# Reshaping a minibinder against a tetratricopeptide repeat protein

A phenylalanine on one helix of the target, a tetratricopeptide repeat protein from Hyphomicrobiales, lay within reach of all three helices of a 71-residue minibinder. All structures here were modelled, and every change in binding was computed rather than measured.

Target sequence: MMMDIVADVLLMLSSFALRTQFLEKATFYSRVGVALYPEDVRLREIYAYALLVDGKIAEAKDALESITSNSRNVAFLRMKILLQLSPPSGERQNAIKIYLRKEYV

Starting binder: MSEFDELDELALKILEIWEKANDEQKEAIRKVVRGYTNLAFTDNPQGAEVLKALRKEAISEFKSVIEKLES

Folding the sequences together gives this model.
């Protein structure tokens, strides 16, 4: 059982930084979060997002491959990556469908 | 002060009140923080005005928690 608040705080700070496009801080808070809490999928998700917004697409894809859950956030990130790469239309359509089918949390 | 420094200060304030909080207060603090953990993945408007509003809202909610802690 996790008794501290640090993972939640790092997630919040990463979210604020991403929302305001302070990419250095977003990457910093999320990378620290993944290092300290490697099993917290939420931190891996936001780290991948920070990398993607920073234009580090290959690193973002690598970070996503380490995530075993199929959350709405993961589906969103996969869709964003494919839209930025111009993949075959069937692959893009499938990624969009997967994202749209995920429930909001 | 830059917006960069404000995030670090917010983190330090949250950790400071967390260390002083009892179990019931820690539950309240966690609920407030978790209200913002998925913010990056929402469809909220973006920009400097939105950034200032989000920070003011977060700071205001933590001030409210601090006031409850001190009452």
């Amino acid at each position: 059982m996790m008794m501290d608040i640090v993972a939640d705080v790092l997630l919040m700070l990463s979210s604020f930084a991403l929302r305001t496009q302070f990419l250095e801080k977003a990457t910093f808070y999320s990378r620290v979060g993944v290092a300290l809490y490697p099993e917290d999928v939420r931190l891996r998700e936001i780290y991948a997002y920070a990398l993607l917004v920073d234009g580090k697409i290959a690193e973002a894809k690598d970070a996503l491959e380490s995530i075993t859950s199929n959350s709405r956030n993961v589906a969103f990130l996969r869709m964003k990556i494919l839209l930025q790469l111009s993949p075959p239309s069937g692959e893009r359509q499938n990624a969009i469908k997967i994202y749209l089918r995920k429930e909001y949390v | 002060m830059s917006e960069f420094d404000e995030l670090d200060e917010l983190a330090l304030k949250i950790l400071e009140i967390w260390e002083k909080a009892n179990d019931e207060q820690k539950e309240a603090i966690r609920k407030v923080v978790r209200g913002y953990t998925n913010l990056a993945f929402t469809d909220n408007p973006q920009g400097a005005e939105v950034l200032k509003a989000l920070r003011k809202e977060a700071i205001s909610e933590f001030k409210s928690v601090i006031e409850k802690l001190e009452s």

That phenylalanine was the target's Phe16. With the target's Val9, Met12 and Leu13, it formed a nonpolar strip flanked by charged residues, while the binder's loop after helix 2 reached toward neighboring target helices. Below, target residues are marked as such and all others are the binder's. Each step began from the working design, the best one so far, and was compared with it.

## 1. Arg30 to His

Arg30, on helix 2, formed a salt bridge with target Asp8 and a hydrogen bond to the backbone of target Asp4. With histidine there, the binder was predicted to bind about as strongly, and the substitution was not kept. His30 rested against target Ile5 and hydrogen-bonded to target Asp8, perhaps making up for the lost charge pair.

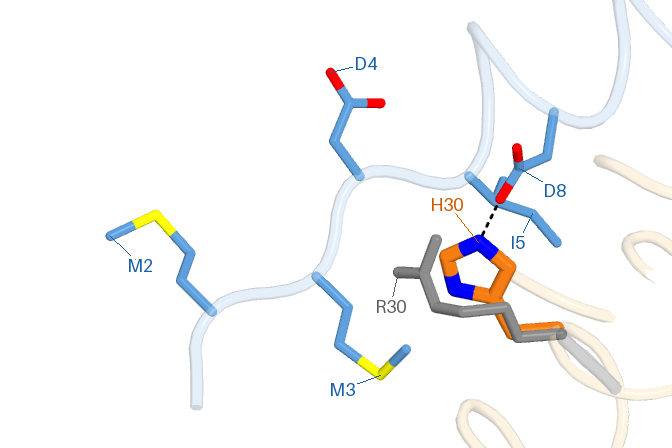
Arg30 to His near target Asp4, Ile5 and Asp8, with the old side chain gray, the new one orange and target residues blue. Here and below, any dashes link polar atoms that lie close in one sampled model; the text goes by what most predictions agree on, which may be fewer bonds.

## 2. Arg30 to Asn

The same arginine, with its links to target Asp4 and Asp8, became asparagine. Modelled association was on par with the working design, which stayed unchanged. Asn30 only grazed target Ile5 and Asp8, suggesting that the arginine's polar contacts had contributed little. Exposed salt bridges often do, because water competes for both partners.

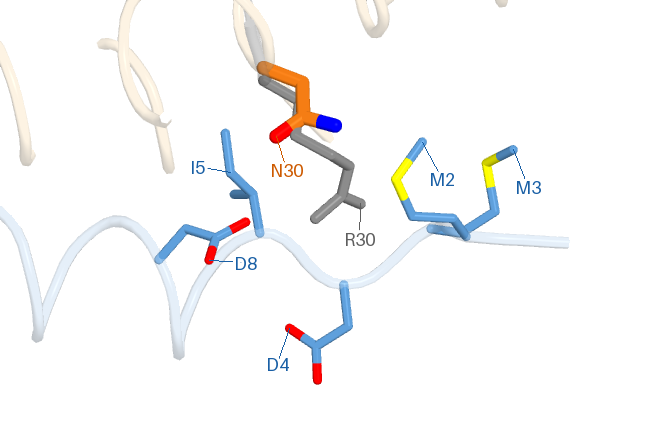
Arg30 to Asn beside target Asp4, Ile5 and Asp8.

## 3. Val33 to Ile

Val33, on helix 2, nestled among target Ile5, Asp8, Val9 and Met12. Introducing isoleucine was a neutral change for predicted binding, so valine stayed. Ile33 touched the same four residues, and the site apparently had room for an extra carbon without rewarding it.

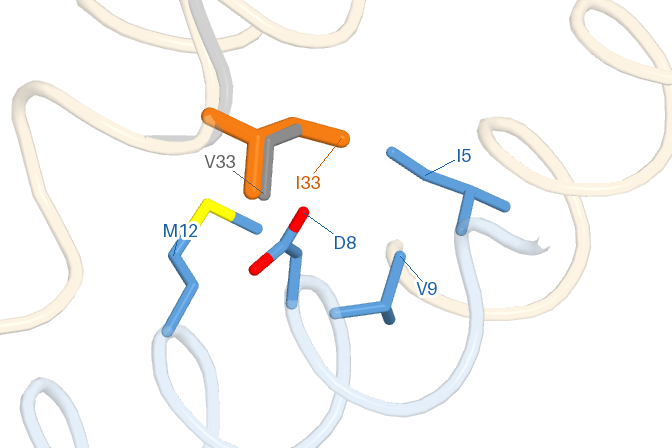
Val33 to Ile among target Ile5, Asp8, Val9 and Met12.

## 4. Val33 to Arg

Next, arginine replaced the valine in that cluster around target Ile5 and Val9. We would expect this variant to bind far more weakly, and it was discarded. No reliable placement on the target emerged. A long, charged side chain probably could not fit this largely nonpolar spot, even with target Asp8 nearby.

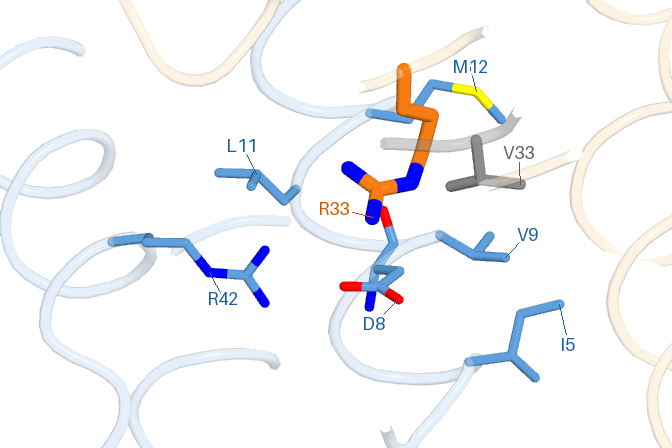
Val33 to Arg with target Ile5, Asp8, Val9, Met12 and Arg42.

## 5. Leu15 to Gln and Leu51 to Arg

Leu15, on helix 1, brushed target Ile5 and Val6, while Leu51, on helix 3, leaned on target Thr20. With both substituted, affinity was estimated to be far lower, and the pair was dropped. The complex could not be modelled with confidence. Arg51 may have been repelled by target Arg19, but neither substitution was tested alone.

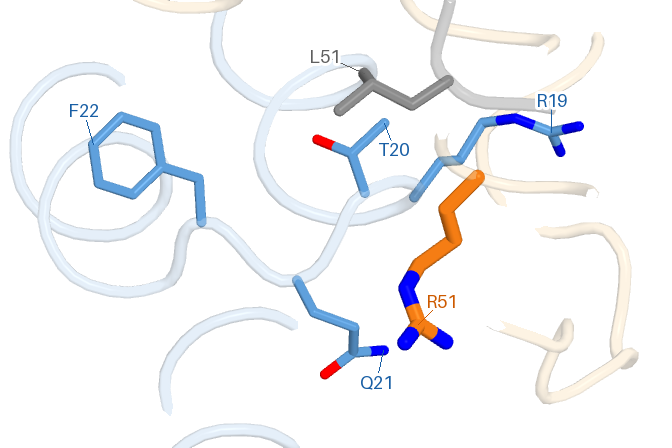
Leu51 to Arg, one of two substitutions, near target Arg19, Thr20 and Phe22.

## 6. Asn44 to Lys

Asn44 sat in the loop after helix 2 and had no consistent target contact. Lysine there hurt computed binding and was not adopted. The variant's position on the target was uncertain, and lost contacts could not explain the result. Positive charge near target Arg19 was one possible cause, and an altered loop shape another.

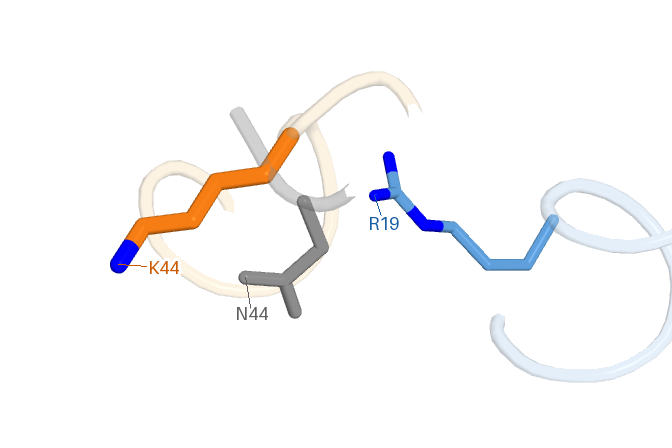
Asn44 to Lys near target Arg19, with the variant laid onto the earlier design's pose.

## 7. Leu39 to Ile and Arg55 to Leu

Leu39, in the loop, lay against target Phe16 and Arg19, and Arg55, on helix 3, just reached target Phe22. With both substitutions, the binder was predicted to bind more strongly, and this became the working design. Ile39 contacted target Ser15 and Phe16, and Leu55 also settled against that phenylalanine. Elsewhere, Asp5 gained a salt bridge to target Lys25, while Arg30 lost its polar contacts. More nonpolar cover for the aromatic ring plausibly helped, though the credit could not be divided between the substitutions.

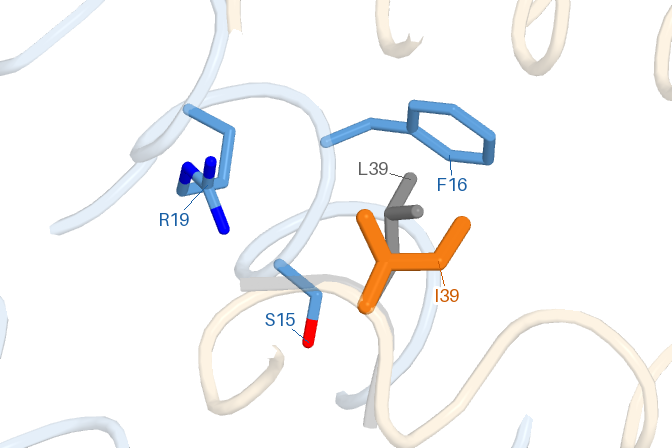
Leu39 to Ile, one of two substitutions, beside target Ser15, Phe16 and Arg19.

## 8. Arg34 to Phe

Arg34, on helix 2, formed a salt bridge with target Asp8 but also sat near the like charge of target Arg42. For the phenylalanine variant, predicted association matched the working design, so arginine remained. Phe34 hardly reached either residue. Losing an attraction and a repulsion together may have roughly cancelled out.

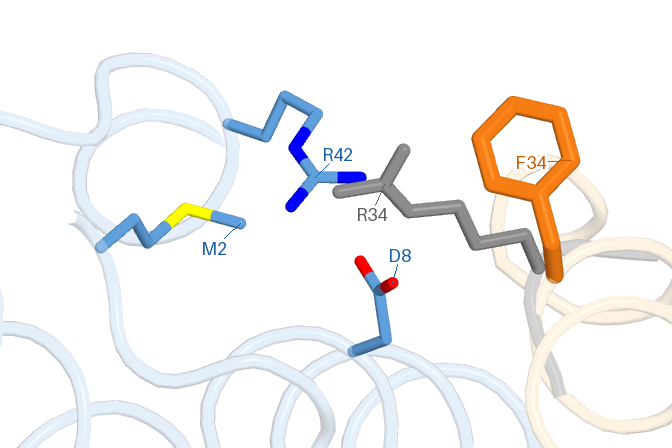
Arg34 to Phe near target Met2, Asp8 and Arg42.

## 9. Ala11 to Gln and Arg30 to Glu

Ala11, on helix 1, fitted against target Leu13, and Arg30 now rested on target Ile5. Introduced together, the substitutions were a major setback for predicted binding and were rejected. No dependable pose was found. Glutamine may have crowded target Leu13, or glutamate may have been repelled by target Asp4 and Asp8.

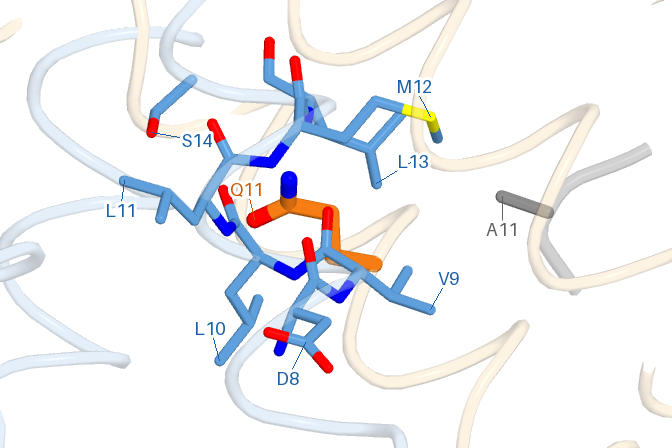
Ala11 to Gln, one of two substitutions, near target Val9, Met12 and Leu13, with the variant laid onto the earlier design's pose.

## 10. Val33 to Arg and Asp43 to Met

Val33 still touched target Ile5, Asp8, Val9 and Met12, while Asp43, in the loop, formed a salt bridge with target Arg72. We would expect far weaker binding from the double variant, which was set aside. Its placement was again unresolved. Arg33 alone had done similar damage in step 4, so little could be learned about Met43.

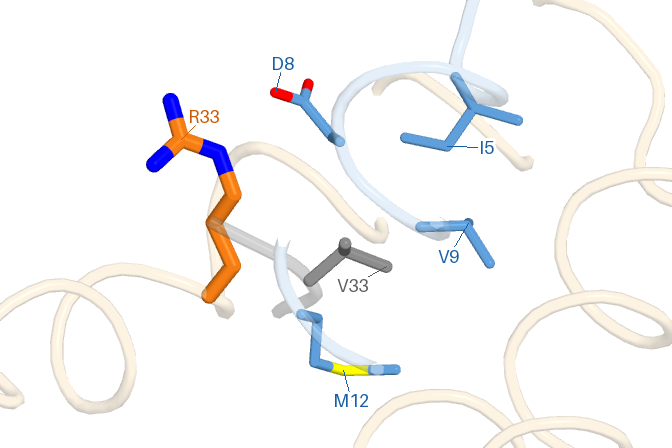
Val33 to Arg, one of two substitutions, among target Ile5, Asp8, Val9 and Met12, with the variant laid onto the earlier design's pose.

## 11. Phe41 to Arg

Phe41 reached from the loop into a pocket lined by target Glu45, Ile46, Tyr49, Asn73, Phe76 and Leu77. The arginine variant's affinity was estimated to be lower, so phenylalanine stayed. Arg41 formed a salt bridge with target Glu45 and touched target Leu11 and Arg42, but gave up the rest of the pocket. One charge pair apparently could not replace a well-enclosed ring.

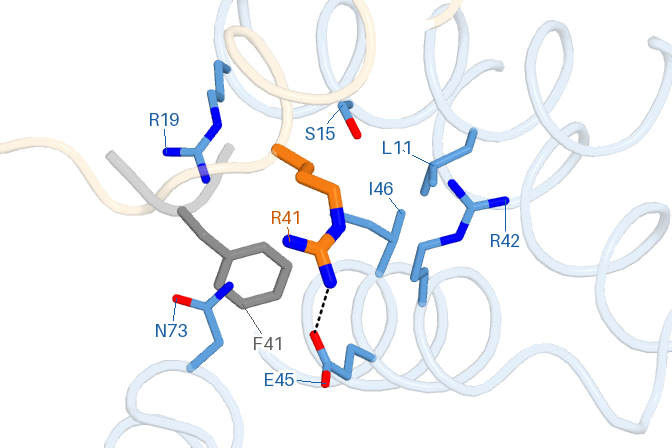
Phe41 to Arg near target Leu11, Arg42, Glu45 and Ile46, with the old binder laid onto the new pose.

## 12. Phe4 to Leu

Phe4, on helix 1, spread across target Leu13, Phe16, Ala17, Phe22, Lys25 and Tyr29. Leucine neither helped nor hurt computed binding and was not carried forward. Leu4 lost target Leu13 and Tyr29 but held the other four, suggesting that a smaller nonpolar group was enough.

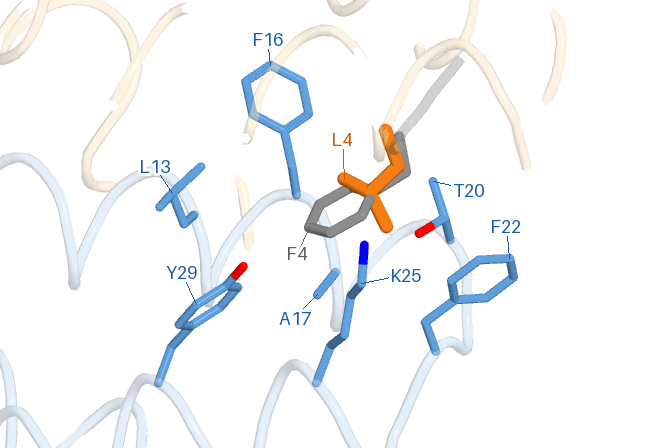
Phe4 to Leu among target Leu13, Phe16, Ala17, Phe22, Lys25 and Tyr29.

## 13. Leu15 to Glu

Leu15 now touched target Val9. With glutamate in its place, the binder was predicted to bind about as strongly, leaving the working design unchanged. Glu15 kept that contact, probably through its carbon stem, with the charge facing water. This tolerance hinted that Arg51 had been the larger problem in step 5.

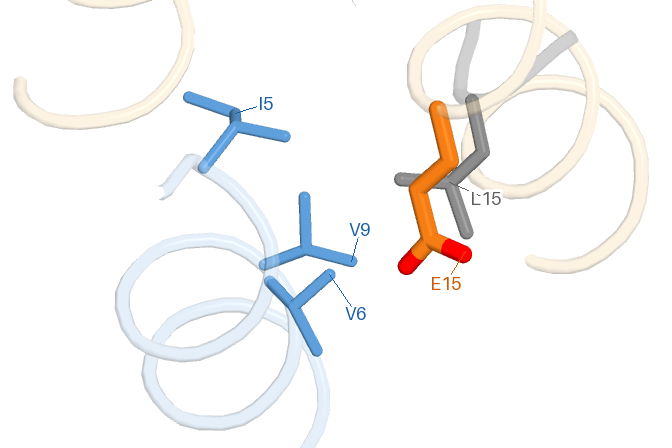
Leu15 to Glu near target Ile5, Val6 and Val9.

## 14. Arg34 to His

Arg34, still paired with target Asp8 and close to target Arg42, became histidine. Predicted association was favored over the working design, and His34 was carried forward. It made only glancing contact with those two residues, while Ile29, Arg30 and Leu51 gained contacts with target Ile5, Met3 and Phe16, respectively. Relief of charge repulsion may have helped, but phenylalanine had removed the same charge without benefit. The contacts did not clearly explain the difference.

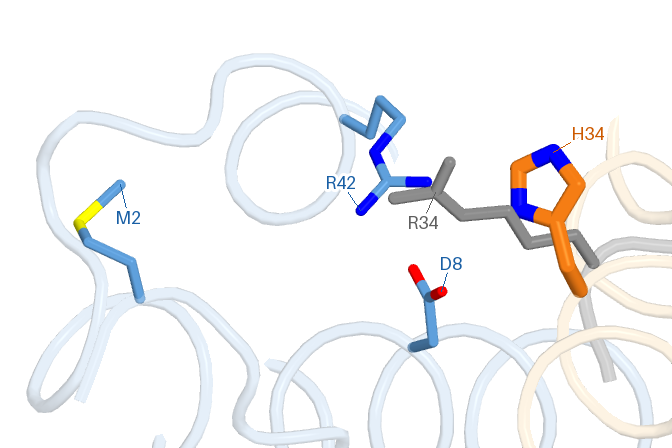
Arg34 to His near target Met2, Asp8 and Arg42.

## 15. Ile39 to Lys

Ile39 lay against target Ser15 and Phe16, and its backbone hydrogen-bonded to target Arg19. Introducing lysine was a severe setback for modelled binding, so isoleucine remained. The variant could not be placed reliably. Unlike leucine or isoleucine, lysine would have brought a positive charge beside target Arg19, a likely source of trouble.

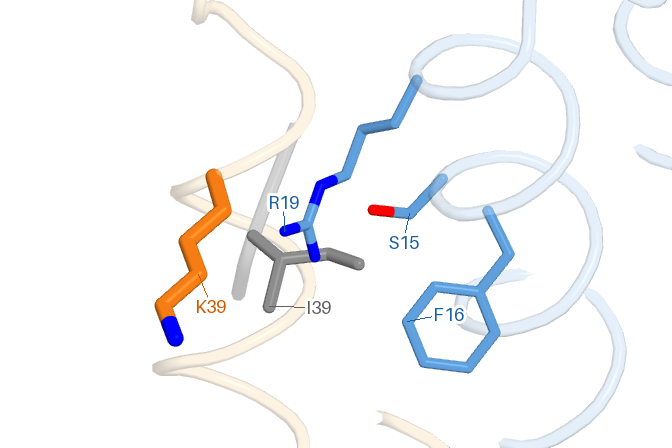
Ile39 to Lys beside target Ser15, Phe16 and Arg19.

## 16. Asp5 to Tyr and Leu54 to Phe

Asp5, on helix 1, formed a salt bridge with target Lys25, and Leu54, on helix 3, touched target Phe16. We would expect this pair of substitutions to weaken binding greatly, and neither was kept. Tyr5 found no stable partner, Phe54 only skimmed target Phe16, and Phe4 lost target Leu13, Phe16 and Ala17. Helix 1 seemed to have shifted, although either substitution could have been responsible.

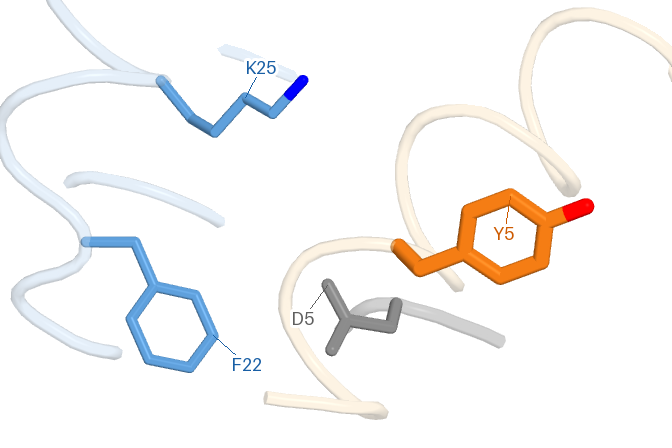
Asp5 to Tyr, one of two substitutions, near target Phe22 and Lys25.

## 17. Tyr36 to Arg

Tyr36, at the end of helix 2, rested on target Met12 and Phe16. The arginine variant's affinity was estimated to be higher, and it became the working design. Arg36 kept only target Met12 and made no salt bridge with the target. In the loop, Ile39 left target Phe16 and Arg19 for target Leu11, and the backbones of Ile39 and Phe41 both hydrogen-bonded to target Asn73. The benefit may therefore have been indirect, with removal of the ring letting the loop settle differently.

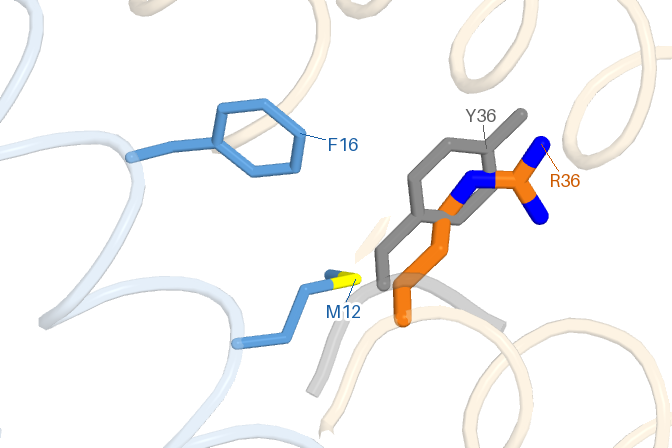
Tyr36 to Arg beside target Met12 and Phe16.

## 18. Leu7 to Ile

Leu7, on helix 1, contacted target Met12 and Phe16. Isoleucine hurt computed binding badly and was rejected. Ile7 kept only target Phe16, and although some contacts appeared elsewhere, the binder's Asp8 lost its packing against target Tyr29 and Gln46 lost a hydrogen bond to target Arg19. Isoleucine branches closer to the backbone than leucine, which may have spoiled a close fit.

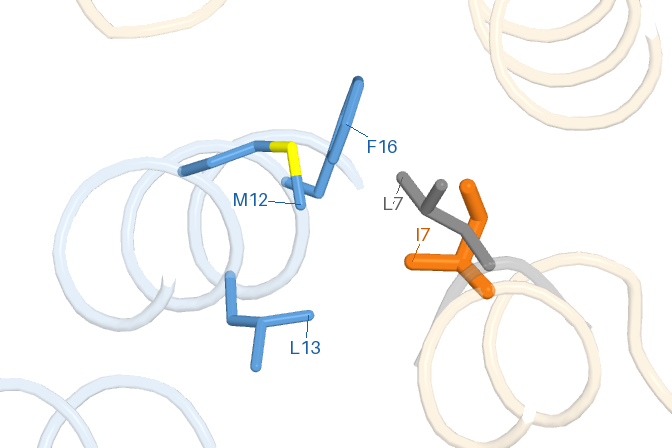
Leu7 to Ile near target Met12, Leu13 and Phe16.

## 19. Ala11 to Leu

Ala11 still sat against target Leu13. With leucine there, the binder was predicted to bind far less strongly, so alanine stayed. The new side chain also touched target Leu13, but Phe4 lost target Leu13, Phe16 and Ala17, and Leu7 picked up target Ala17 and Tyr29. The added bulk probably displaced helix 1, which would also fit the glutamine result in step 9.

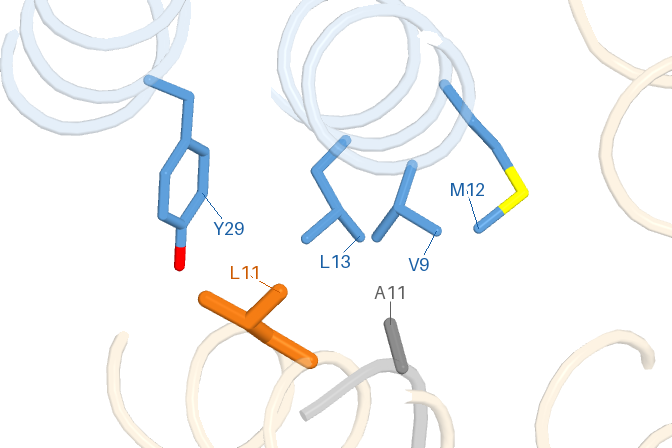
Ala11 to Leu near target Val9, Met12, Leu13 and Tyr29.

## What this target wants from a binder

The best design came from step 17 and carried Arg34 to His, Tyr36 to Arg, Leu39 to Ile and Arg55 to Leu. It was predicted to bind far better than the starting binder, with a confidently modelled interface.

Final binder: MSEFDELDELALKILEIWEKANDEQKEAIRKVVHGRTNIAFTDNPQGAEVLKALLKEAISEFKSVIEKLES

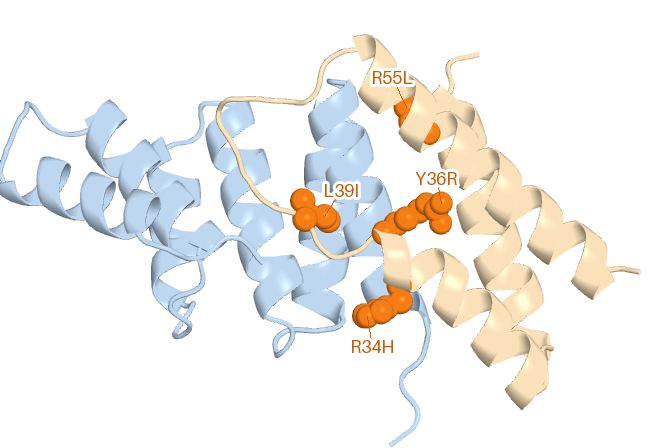
The final complex, with the target pale blue, the binder pale orange and side chains that differ from the start as orange spheres.

The predictions favored nonpolar cover for target Phe16, supplied by Phe4, Leu7, Leu51, Leu54 and Leu55. Along the rest of that helix, shape mattered: leucine at binder position 7, a small alanine at 11, and valine or isoleucine at 33. In the loop, they favored a nonpolar residue at 39, phenylalanine in the pocket at 41, and backbone hydrogen bonds to target Asn73. Histidine at 34 and arginine at 36 were preferred for less certain reasons, while positions 4, 15 and 30 tolerated some change.

The predictions argued against extra bulk at 11, isoleucine at 7, and positive charge at 33, 39, 41, 44 and possibly 51. Overall, they rewarded close nonpolar packing and a well-seated loop more than salt bridges to target Asp8 or Glu45.